An antibody Fv against a bacterial Tail Collar domain protein

The surface that the binder covered on this bacterial Tail Collar domain protein had two main parts: a short helical stretch with adjoining loops, and a largely nonpolar loop near the C terminus. All structures and binding outcomes described here were computed predictions, and none was measured experimentally.

Target sequence: MSSDPYIGEIQLFAFDYPPKGWKQCRGQLISIIDNQALYALLGNRYGGNGNTNFALPNLEGAEPLPQMKYYIAVTGIFPPTN

Starting design: VH: QVQLQESGPGLVKPSETLSLTCTVSGGSIIGPNYLLGWIRQPPGKGLEWIGSILRPTLFIYNPSLKSRVTISVDTSKNQFSLKMNSMTAADTAVYYCARQDDYDDELEYLRHLFSFEYWGQGTLVTVSS VL: QSALTQPPSVSGAPGQRVAISCTGSSANIRLGFIVHWYQQLPRTAPKLLIYGNSNRASGVPDRFSGSQSGTSASLVITGLQPEDEADYFCQSIQNENLVQVFGTGTKVTVL

Predicted starting complex, target first:
């Protein structure tokens, strides 16, 4: 991918630190007010209280190798729908 | 068929608070996928977005108005409301409530994201000394 | 906040093609960004015309089309009809804060 990801894009990386603008897909709750664009796309699809937080997908254990991790872009551009 | 109707006073004195209510019929404002908004249009001018509710919990406001605007929802009455403090003559405008349709299909929801598909008729609010 | 800039007016004879541009900064309109278009007939509420850059709303004739490229979007009316005389507004959002922005508006005049 280029340096301009789509918000909500999921990538598999060979390392266990999140790149700038990405969060690991661990099913964790994150703040709605701090992640408004991602919330607009995901809502509470993966969980959360729907008031102050929402959940990211949980992809732990779905990686091809233990050293690899899935990450979701929390900043970027809105993906096209056409 | 979804319909929206604004209600509230047509005349507001300077420095007072405007309070408008939008009643939604033919559609619910309860659910995970909706956008509700308030937009105004000064006579002879363009559209100015005031604020929106995206999904049940995210309230977003025009930064130039944010300090004096509150939007709220009363799900039991299928209504949402606008309060705007410290009104001045510059706030004289037609005020519209509007909403996105409630889509079950995630792709259709995303295609319409932030669109205002249904509009009320609008209500003129005059701020007069 | 950056405005979405539209020409104040465009005109055409019946049957002709007119195009309305909607231009913003790179933060407002970019490749893959969402743009909606509204038609406002005199003394009426706006009506959604095009959503998600290029999809026609229900009941909108196929002579209306929308497109988006870079920081610009375009609404095209082919086969211009007298009833198309109205004001047209684009709408988009700012990515970082979801602030919704309407364009400055374009009056279409049918000659």
């Amino acid at each position: 991918m280029s340096s301009d990801p789509y918000i909500g894009e999921i990538q598999l990386f060979a390392f266990d630190y999140p790149p700038k603008g990405w969060k690991q897909c661990r099913g964790q709750l994150i703040s709605i007010i701090d992640n408004q664009a991602l919330y607009a796309l995901l809502g509470n699809r993966y969980g959360g209280n729907g008031n102050t937080n929402f959940a990211l997908p949980n992809l732990e254990g779905a990686e091809p190798l233990p050293q690899m991790k899935y990450y979701i872009a929390v900043t970027g551009i809105f993906p096209p729908t056409n | 068929q979804v319909q929206l109707q604004e209600s509230g006073p047509g005349l507001v004195k300077p420095s007072e608070t405007l309070s408008l209510t939008c009643t939604v019929s033919g559609g619910s404002i309860i659910g995970p996928n909706y956008l509700l908004g308030w937009i105004r249009q000064p006579p002879g001018k363009g559209l100015e977005w005031i604020g929106s509710i995206l999904r049940p919990t995210l309230f977003i406001y025009n930064p130039s108005l944010k300090s004096r605007v509150t939007i709220s929802v009363d799900t039991s009455k299928n209504q949402f409301s606008l309060k705007m403090n410290s009104m001045t003559a510059a706030d004289t405008a037609v005020y519209y409530c509007a909403r996105q349709d409630d889509y079950d299909d995630e792709l259709e929801y995303l295609r319409h994201l932030f669109s205002f598909e249904y509009w009320g008729q609008g209500t003129l609010v005059t701020v007069s000394s | 906040q950056s405005a979405l800039t539209q020409p104040p007016s465009v005109s055409g004879a019946p049957g002709q093609r007119v195009a309305i541009s909607c231009t913003g900064s790179s933060a407002n309109i970019r490749l893959g960004f969402i743009v909606h278009w509204y038609q406002q007939l005199p003394r009426t509420a706006p009506k959604l015309l095009i959503y998600g850059n290029s999809n026609r709303a229900s009941g909108v004739p196929d002579r209306f089309s929308g497109s988006q490229s870079g920081t610009s979007a375009s609404l095209v009316i082919t086969g211009l009809q007298p009833e198309d005389e109205a004001d047209y507004f684009c709408q988009s959002i700012q990515n970082e804060n979801l602030v919704q922005v309407f364009g400055t508006g374009t009056k279409v005049t049918v000659l």

Residues are numbered sequentially along each chain. Binder residues carry the prefix VH or VL, and those without a prefix belong to the target. At the start, CDR-H2 lay against the helical stretch around Y39, CDR-H3 reached from A40 and R45 to F78 and T81, and CDR-L3 met Q36, A37, G76 and F78. Each design was made from the best one so far, called the parent, and compared with it.

The first swap, VH E106I, replaced a CDR-H3 glutamate that formed a salt bridge with R45. It made no appreciable difference to predicted binding, and the parent was kept. The isoleucine only grazed L41 and R45, and VH F114 lost contact with F78. The salt bridge may have contributed little here, as is common when charges are exposed to water.

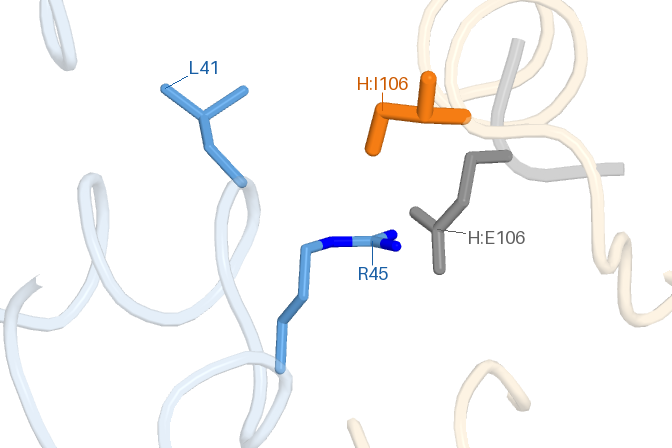
VH E106I near L41 and R45, with the old side chain in gray, the new one in orange and target residues in blue. Each close-up shows one of several predicted models, with close polar atoms joined by dashes; some don't hold up in repeat predictions, and the text doesn't count them.

VH R55H and VL I93Y together altered a CDR-H2 arginine resting on Y39 and G43 and a CDR-L3 isoleucine resting on F78. The variant showed a loss of predicted affinity and was set aside. It could not be placed reliably on the target, so neither its contacts nor the share of each swap could be established.

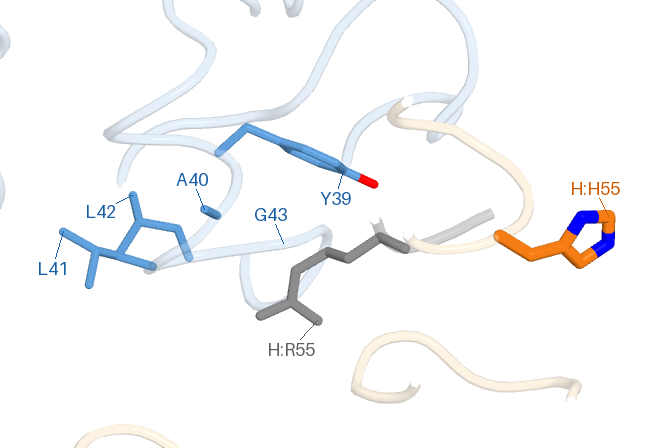
VH R55H beside the target stretch from Y39 to G43.

The next design combined VH T57W with VH F114A. The CDR-H2 threonine had hydrogen-bonded to Y39 and the G50 backbone while touching G50 and N51, and the CDR-H3 phenylalanine had lain against A40 and F78. For this pair, the model expected binding to fall, and the parent stayed. No dependable pose emerged. Crowding by tryptophan and loss of the phenylalanine ring were both plausible causes.

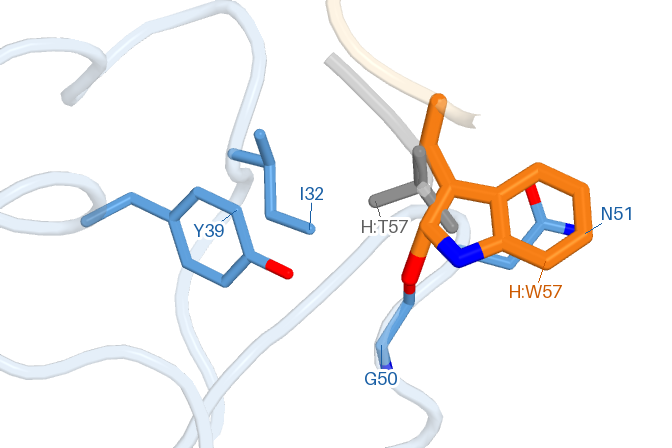
VH T57W with I32, Y39, G50 and N51.

VH R55Y changed only the arginine that lay on Y39 and G43. With this swap, the binder's affinity was predicted to fall, so arginine was retained. The bound arrangement was uncertain, but the result suggested that a rigid ring could not stand in for a long, flexible, charged side chain, a reading also compatible with the earlier histidine design.

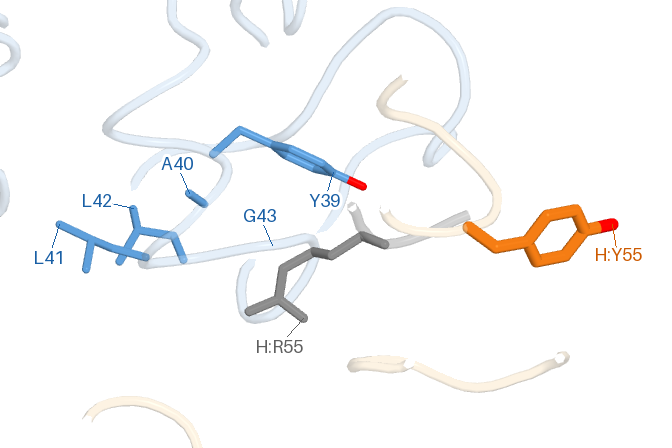
VH R55Y, laid onto the parent's pose, beside target residues Y39 to G43.

In CDR-L3, VL N95V replaced an asparagine bonded to the G76 backbone, and VL L98G a leucine touching Q36, A37 and F78. In silico, the pair lowered affinity greatly and was dropped. Its pose was unresolved. Valine has no side-chain hydrogen bond to offer, and glycine removes packing surface while loosening a loop, so either could have been responsible.

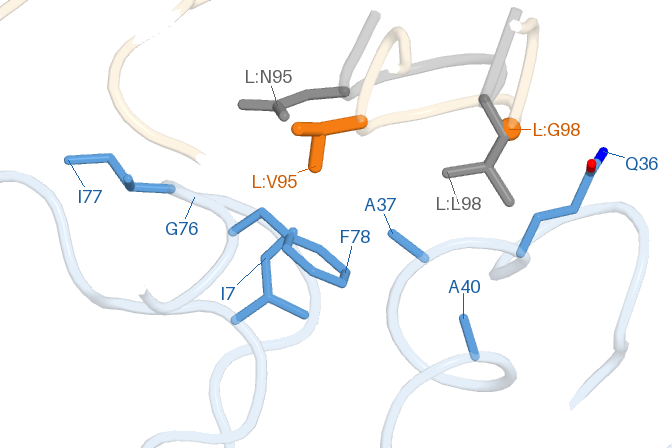
VL N95V and VL L98G with target residues including Q36, A37, G76 and F78.

VH L58F was paired with VL G52S. The CDR-H2 leucine had nestled against I32, Q36 and Y39, whereas the CDR-L2 glycine had scarcely reached N82. Benchmarked against the parent, the variant ranked lower for predicted binding and was not kept. With no trustworthy pose, contacts could not explain the decline.

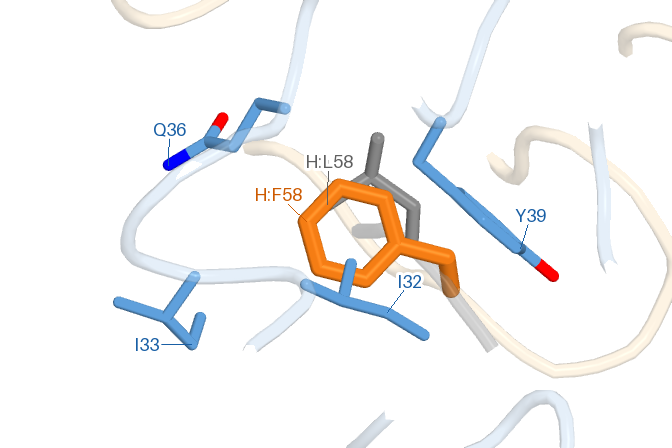
VH L58F among I32, I33, Q36 and Y39.

VH T57V put a methyl group in place of the hydroxyl on the threonine that bonded to Y39 and the G50 backbone. The swap was predicted to make the binder bind better, and this design became the parent. Valine packed against Y39 and N51 without those hydrogen bonds. Elsewhere, VH L110 reached T81, VH F114 and VL L98 left F78, and VL S54 lost its bond to N82. Compact nonpolar packing apparently sufficed here, although the gain may have owed something to the wider rearrangement.

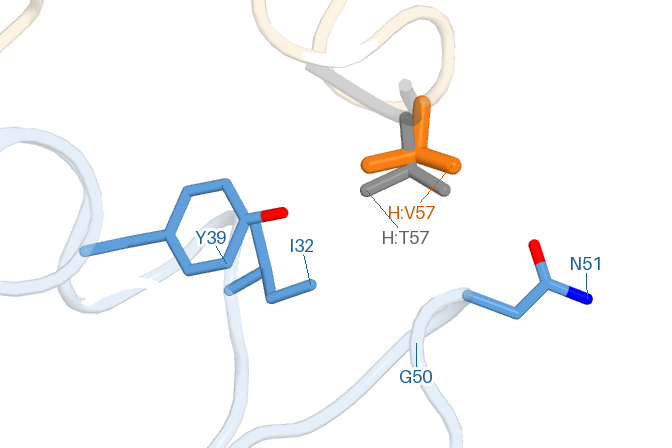
VH T57V with I32, Y39, G50 and N51.

VH E106D shortened the acid paired with R45, while VL F33E replaced a CDR-L1 phenylalanine that had no persistent target contact. The variant gave a gain in predicted affinity, and both swaps were carried forward. Aspartate preserved the salt bridge, and the new glutamate lay against I77 and hydrogen-bonded to the F78 backbone. VL N95 renewed its bond to G76 and touched F78, while VL L31 lost contact with F78. The added hold on the C-terminal loop offered a likely explanation, but neither swap was tested alone.

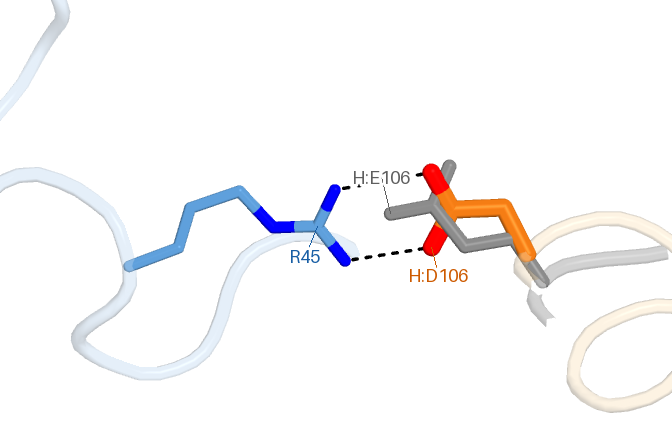
VH E106D beside R45.

VH P56G in CDR-H2 and VL E96N in CDR-L3 both replaced residues with no lasting contact to the target. The model expected binding to rise, and the design became the new parent. The asparagine touched T75 and bonded to the G76 backbone, while the glycine remained unengaged. VL L98 returned to F78, and VH R55 left G43. A neutral amide may have suited this backbone better than an acid, or glycine may have let CDR-H2 relax; the two effects could not be separated.

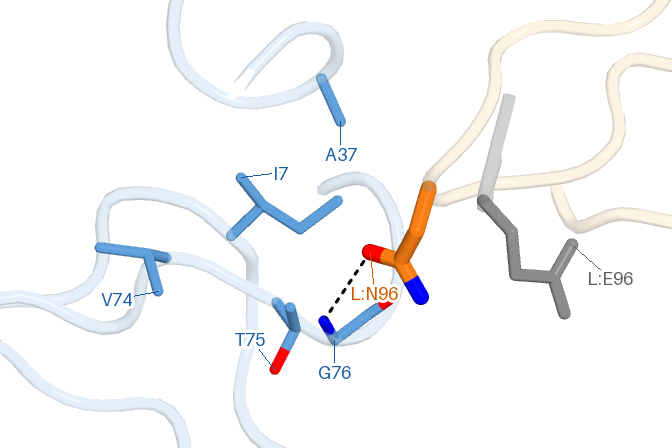
VL E96N with I7, A37, V74, T75 and G76.

VH L58Y replaced the leucine lying on I32, Q36 and Y39. With tyrosine there, affinity was predicted to hold roughly steady, and leucine was kept. The ring retained the same partners and added a hydrogen bond to Q36, but its neighbors shifted: VH R55 and VH V57 no longer packed against Y39, and VH L54 moved to it from A40. These gains and losses may have cancelled.

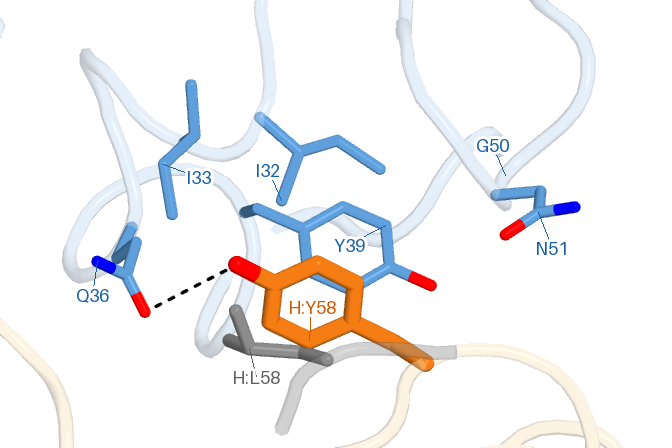
VH L58Y with target residues including I32, Q36 and Y39.

VH V57T restored the original threonine where valine now touched Y39. In silico, the swap left affinity essentially unaltered, so valine stayed. Threonine hydrogen-bonded to Y39 and lay against N51. The earlier advantage of valine therefore seemed to depend on the surrounding sequence, and in this parent either small, branched side chain served.

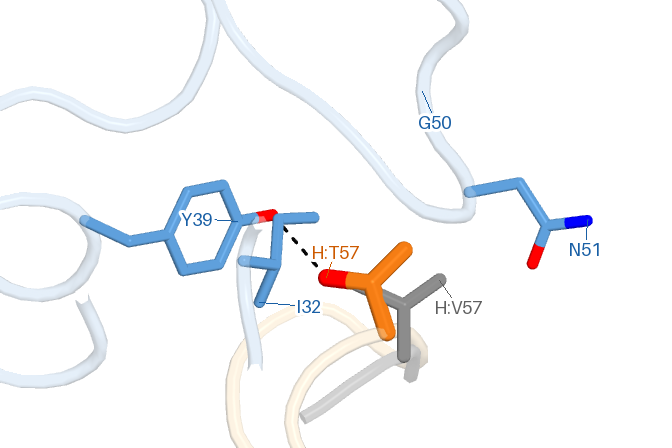
VH V57T with I32, Y39, G50 and N51.

VH E117D shortened a CDR-H3 glutamate that made no consistent contact with the target. Set against the parent, the variant ranked about equally for predicted binding and was not adopted. Aspartate was likewise unengaged, although VH L54 picked up Y39 and VL L98 picked up A40. Conserving the charge away from the interface probably disturbed little.

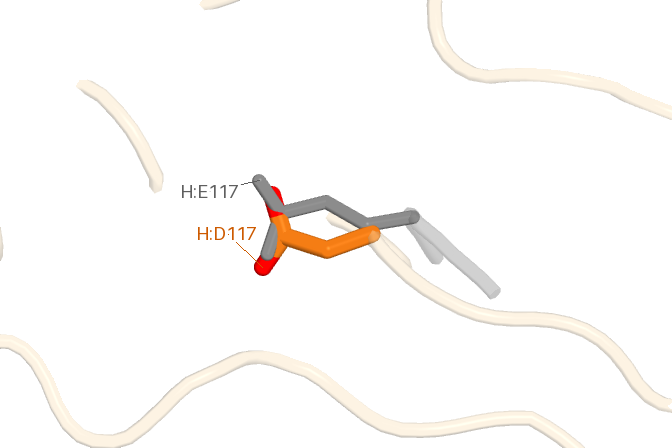
VH E117D, with no target residue close enough to be drawn.

VH L58T and VL N95F changed the leucine on I32, Q36 and Y39 and the asparagine that bonded to the G76 backbone and touched F78. Together they made predicted binding far worse, and the parent stood. Threonine bonded to Y39 and the G50 backbone but no longer covered I32 or Q36, while phenylalanine kept F78 without the bond to G76. Among other shifts, VH Y109 lost its packing against A40. The new polar contacts apparently could not repay these losses.

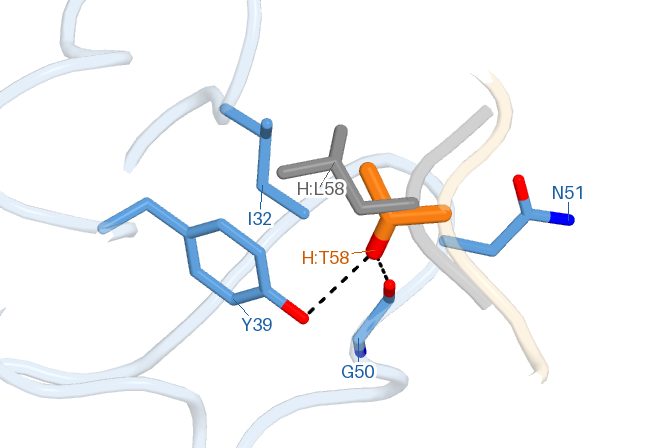
VH L58T with I32, Y39, G50 and N51, the parent laid onto the new pose.

Within CDR-H3, VH L110P replaced a leucine resting on P79 and T81, and VH L113W a leucine resting on F78. The variant showed a large loss of predicted affinity and was discarded. No binding geometry could be assigned with confidence. Proline might have distorted the loop, or tryptophan might have been too bulky beside F78.

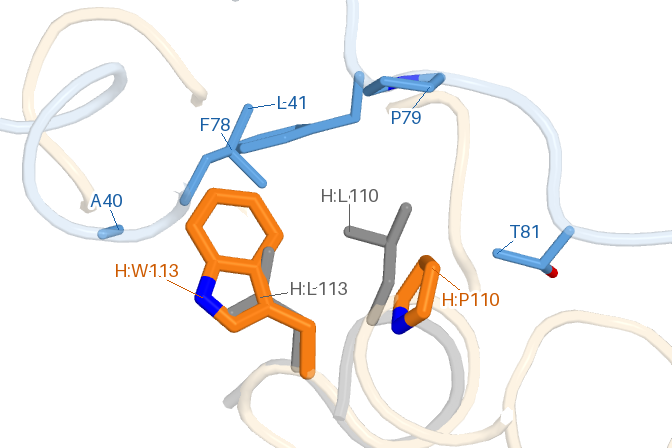
VH L110P and VH L113W, laid onto the parent's pose, with A40, L41, F78, P79 and T81.

VH Y109D was combined with VH L110F. The tyrosine had packed against A40 and bonded to its backbone, and the leucine had covered P79 and T81. The model expected binding to fall steeply, and neither swap was kept. Aspartate found no stable partner, and phenylalanine lay on L41 instead. The VH D106 salt bridge to R45 disappeared, as did the VH L107 contact and VH R111 hydrogen bond with T81. This suggested that much of CDR-H3 had been unseated, though by which swap was unclear.

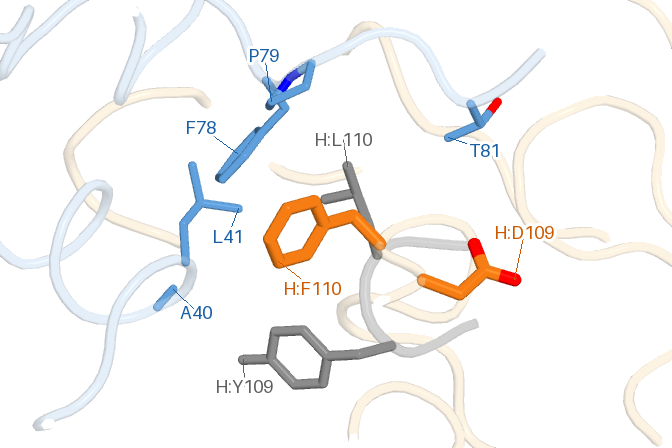
VH Y109D and VH L110F with A40, L41, F78, P79 and T81.

VH R111T replaced a CDR-H3 arginine that touched T81 and bonded to its backbone, and VL N95Q lengthened the asparagine at G76 and F78. Compared with the parent, the variant ranked lower for predicted binding and was set aside. Threonine still formed a hydrogen bond with T81, and glutamine lay on I77, but both original bonds to the target backbone were gone. Side-chain reach probably mattered at one or both positions.

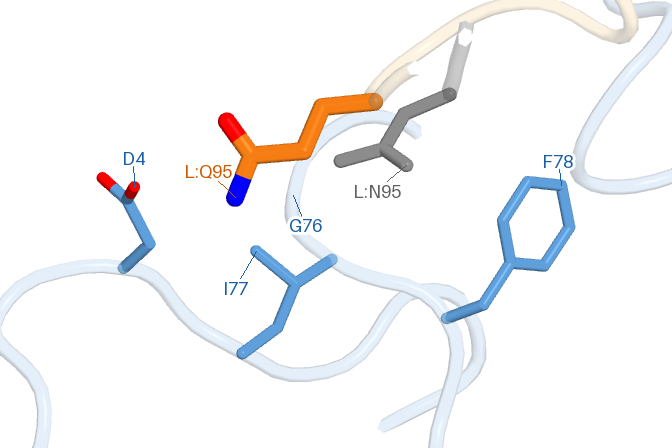
VL N95Q with D4, G76, I77 and F78.

The best design overall carried VH P56G, VH T57V, VH E106D, VL F33E and VL E96N. It ranked far above the starting design for predicted binding, and its interface was modelled with moderate confidence.

Final design: VH: QVQLQESGPGLVKPSETLSLTCTVSGGSIIGPNYLLGWIRQPPGKGLEWIGSILRGVLFIYNPSLKSRVTISVDTSKNQFSLKMNSMTAADTAVYYCARQDDYDDDLEYLRHLFSFEYWGQGTLVTVSS VL: QSALTQPPSVSGAPGQRVAISCTGSSANIRLGEIVHWYQQLPRTAPKLLIYGNSNRASGVPDRFSGSQSGTSASLVITGLQPEDEADYFCQSIQNNNLVQVFGTGTKVTVL

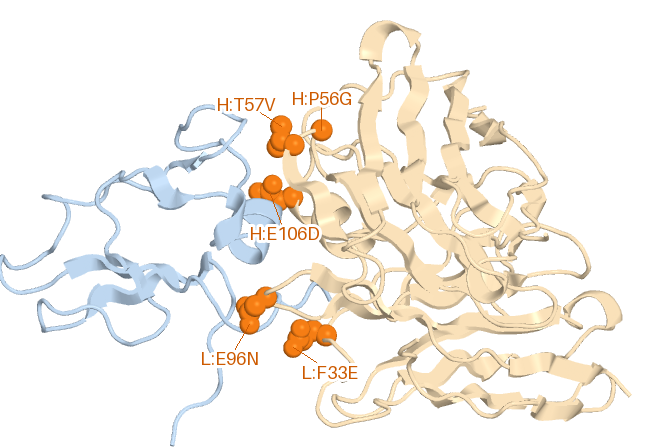
The whole final complex, with the target in pale blue, the binder in pale orange and side chains that differ from the start as orange spheres.

On the helical stretch, the predictions favored arginine at VH 55, which in the final complex bonded to the Y39 and A40 backbones. They also favored a compact valine or threonine at VH 57, and leucine or tyrosine at VH 58 to cover I32, Q36 and Y39. VH L54 and VH Y109 covered A40, and VL L98 bridged the helix and F78. An acid at VH 106 paired with R45, although isoleucine did about as well in the starting design.

On the C-terminal loop, the predictions favored leucines at VH 110 and VH 113 against F78, P79 and T81, together with polar side chains able to reach the target backbone: VL E33 at F78, VL N95 and VL N96 at G76, and VH R111 at T81. They argued against a ring at VH 55 and, less certainly because those swaps came in pairs, against shrinking VH L58, VH Y109 or VL L98, replacing VL N95, or putting proline or bulky rings in place of VH L110 and VH L113.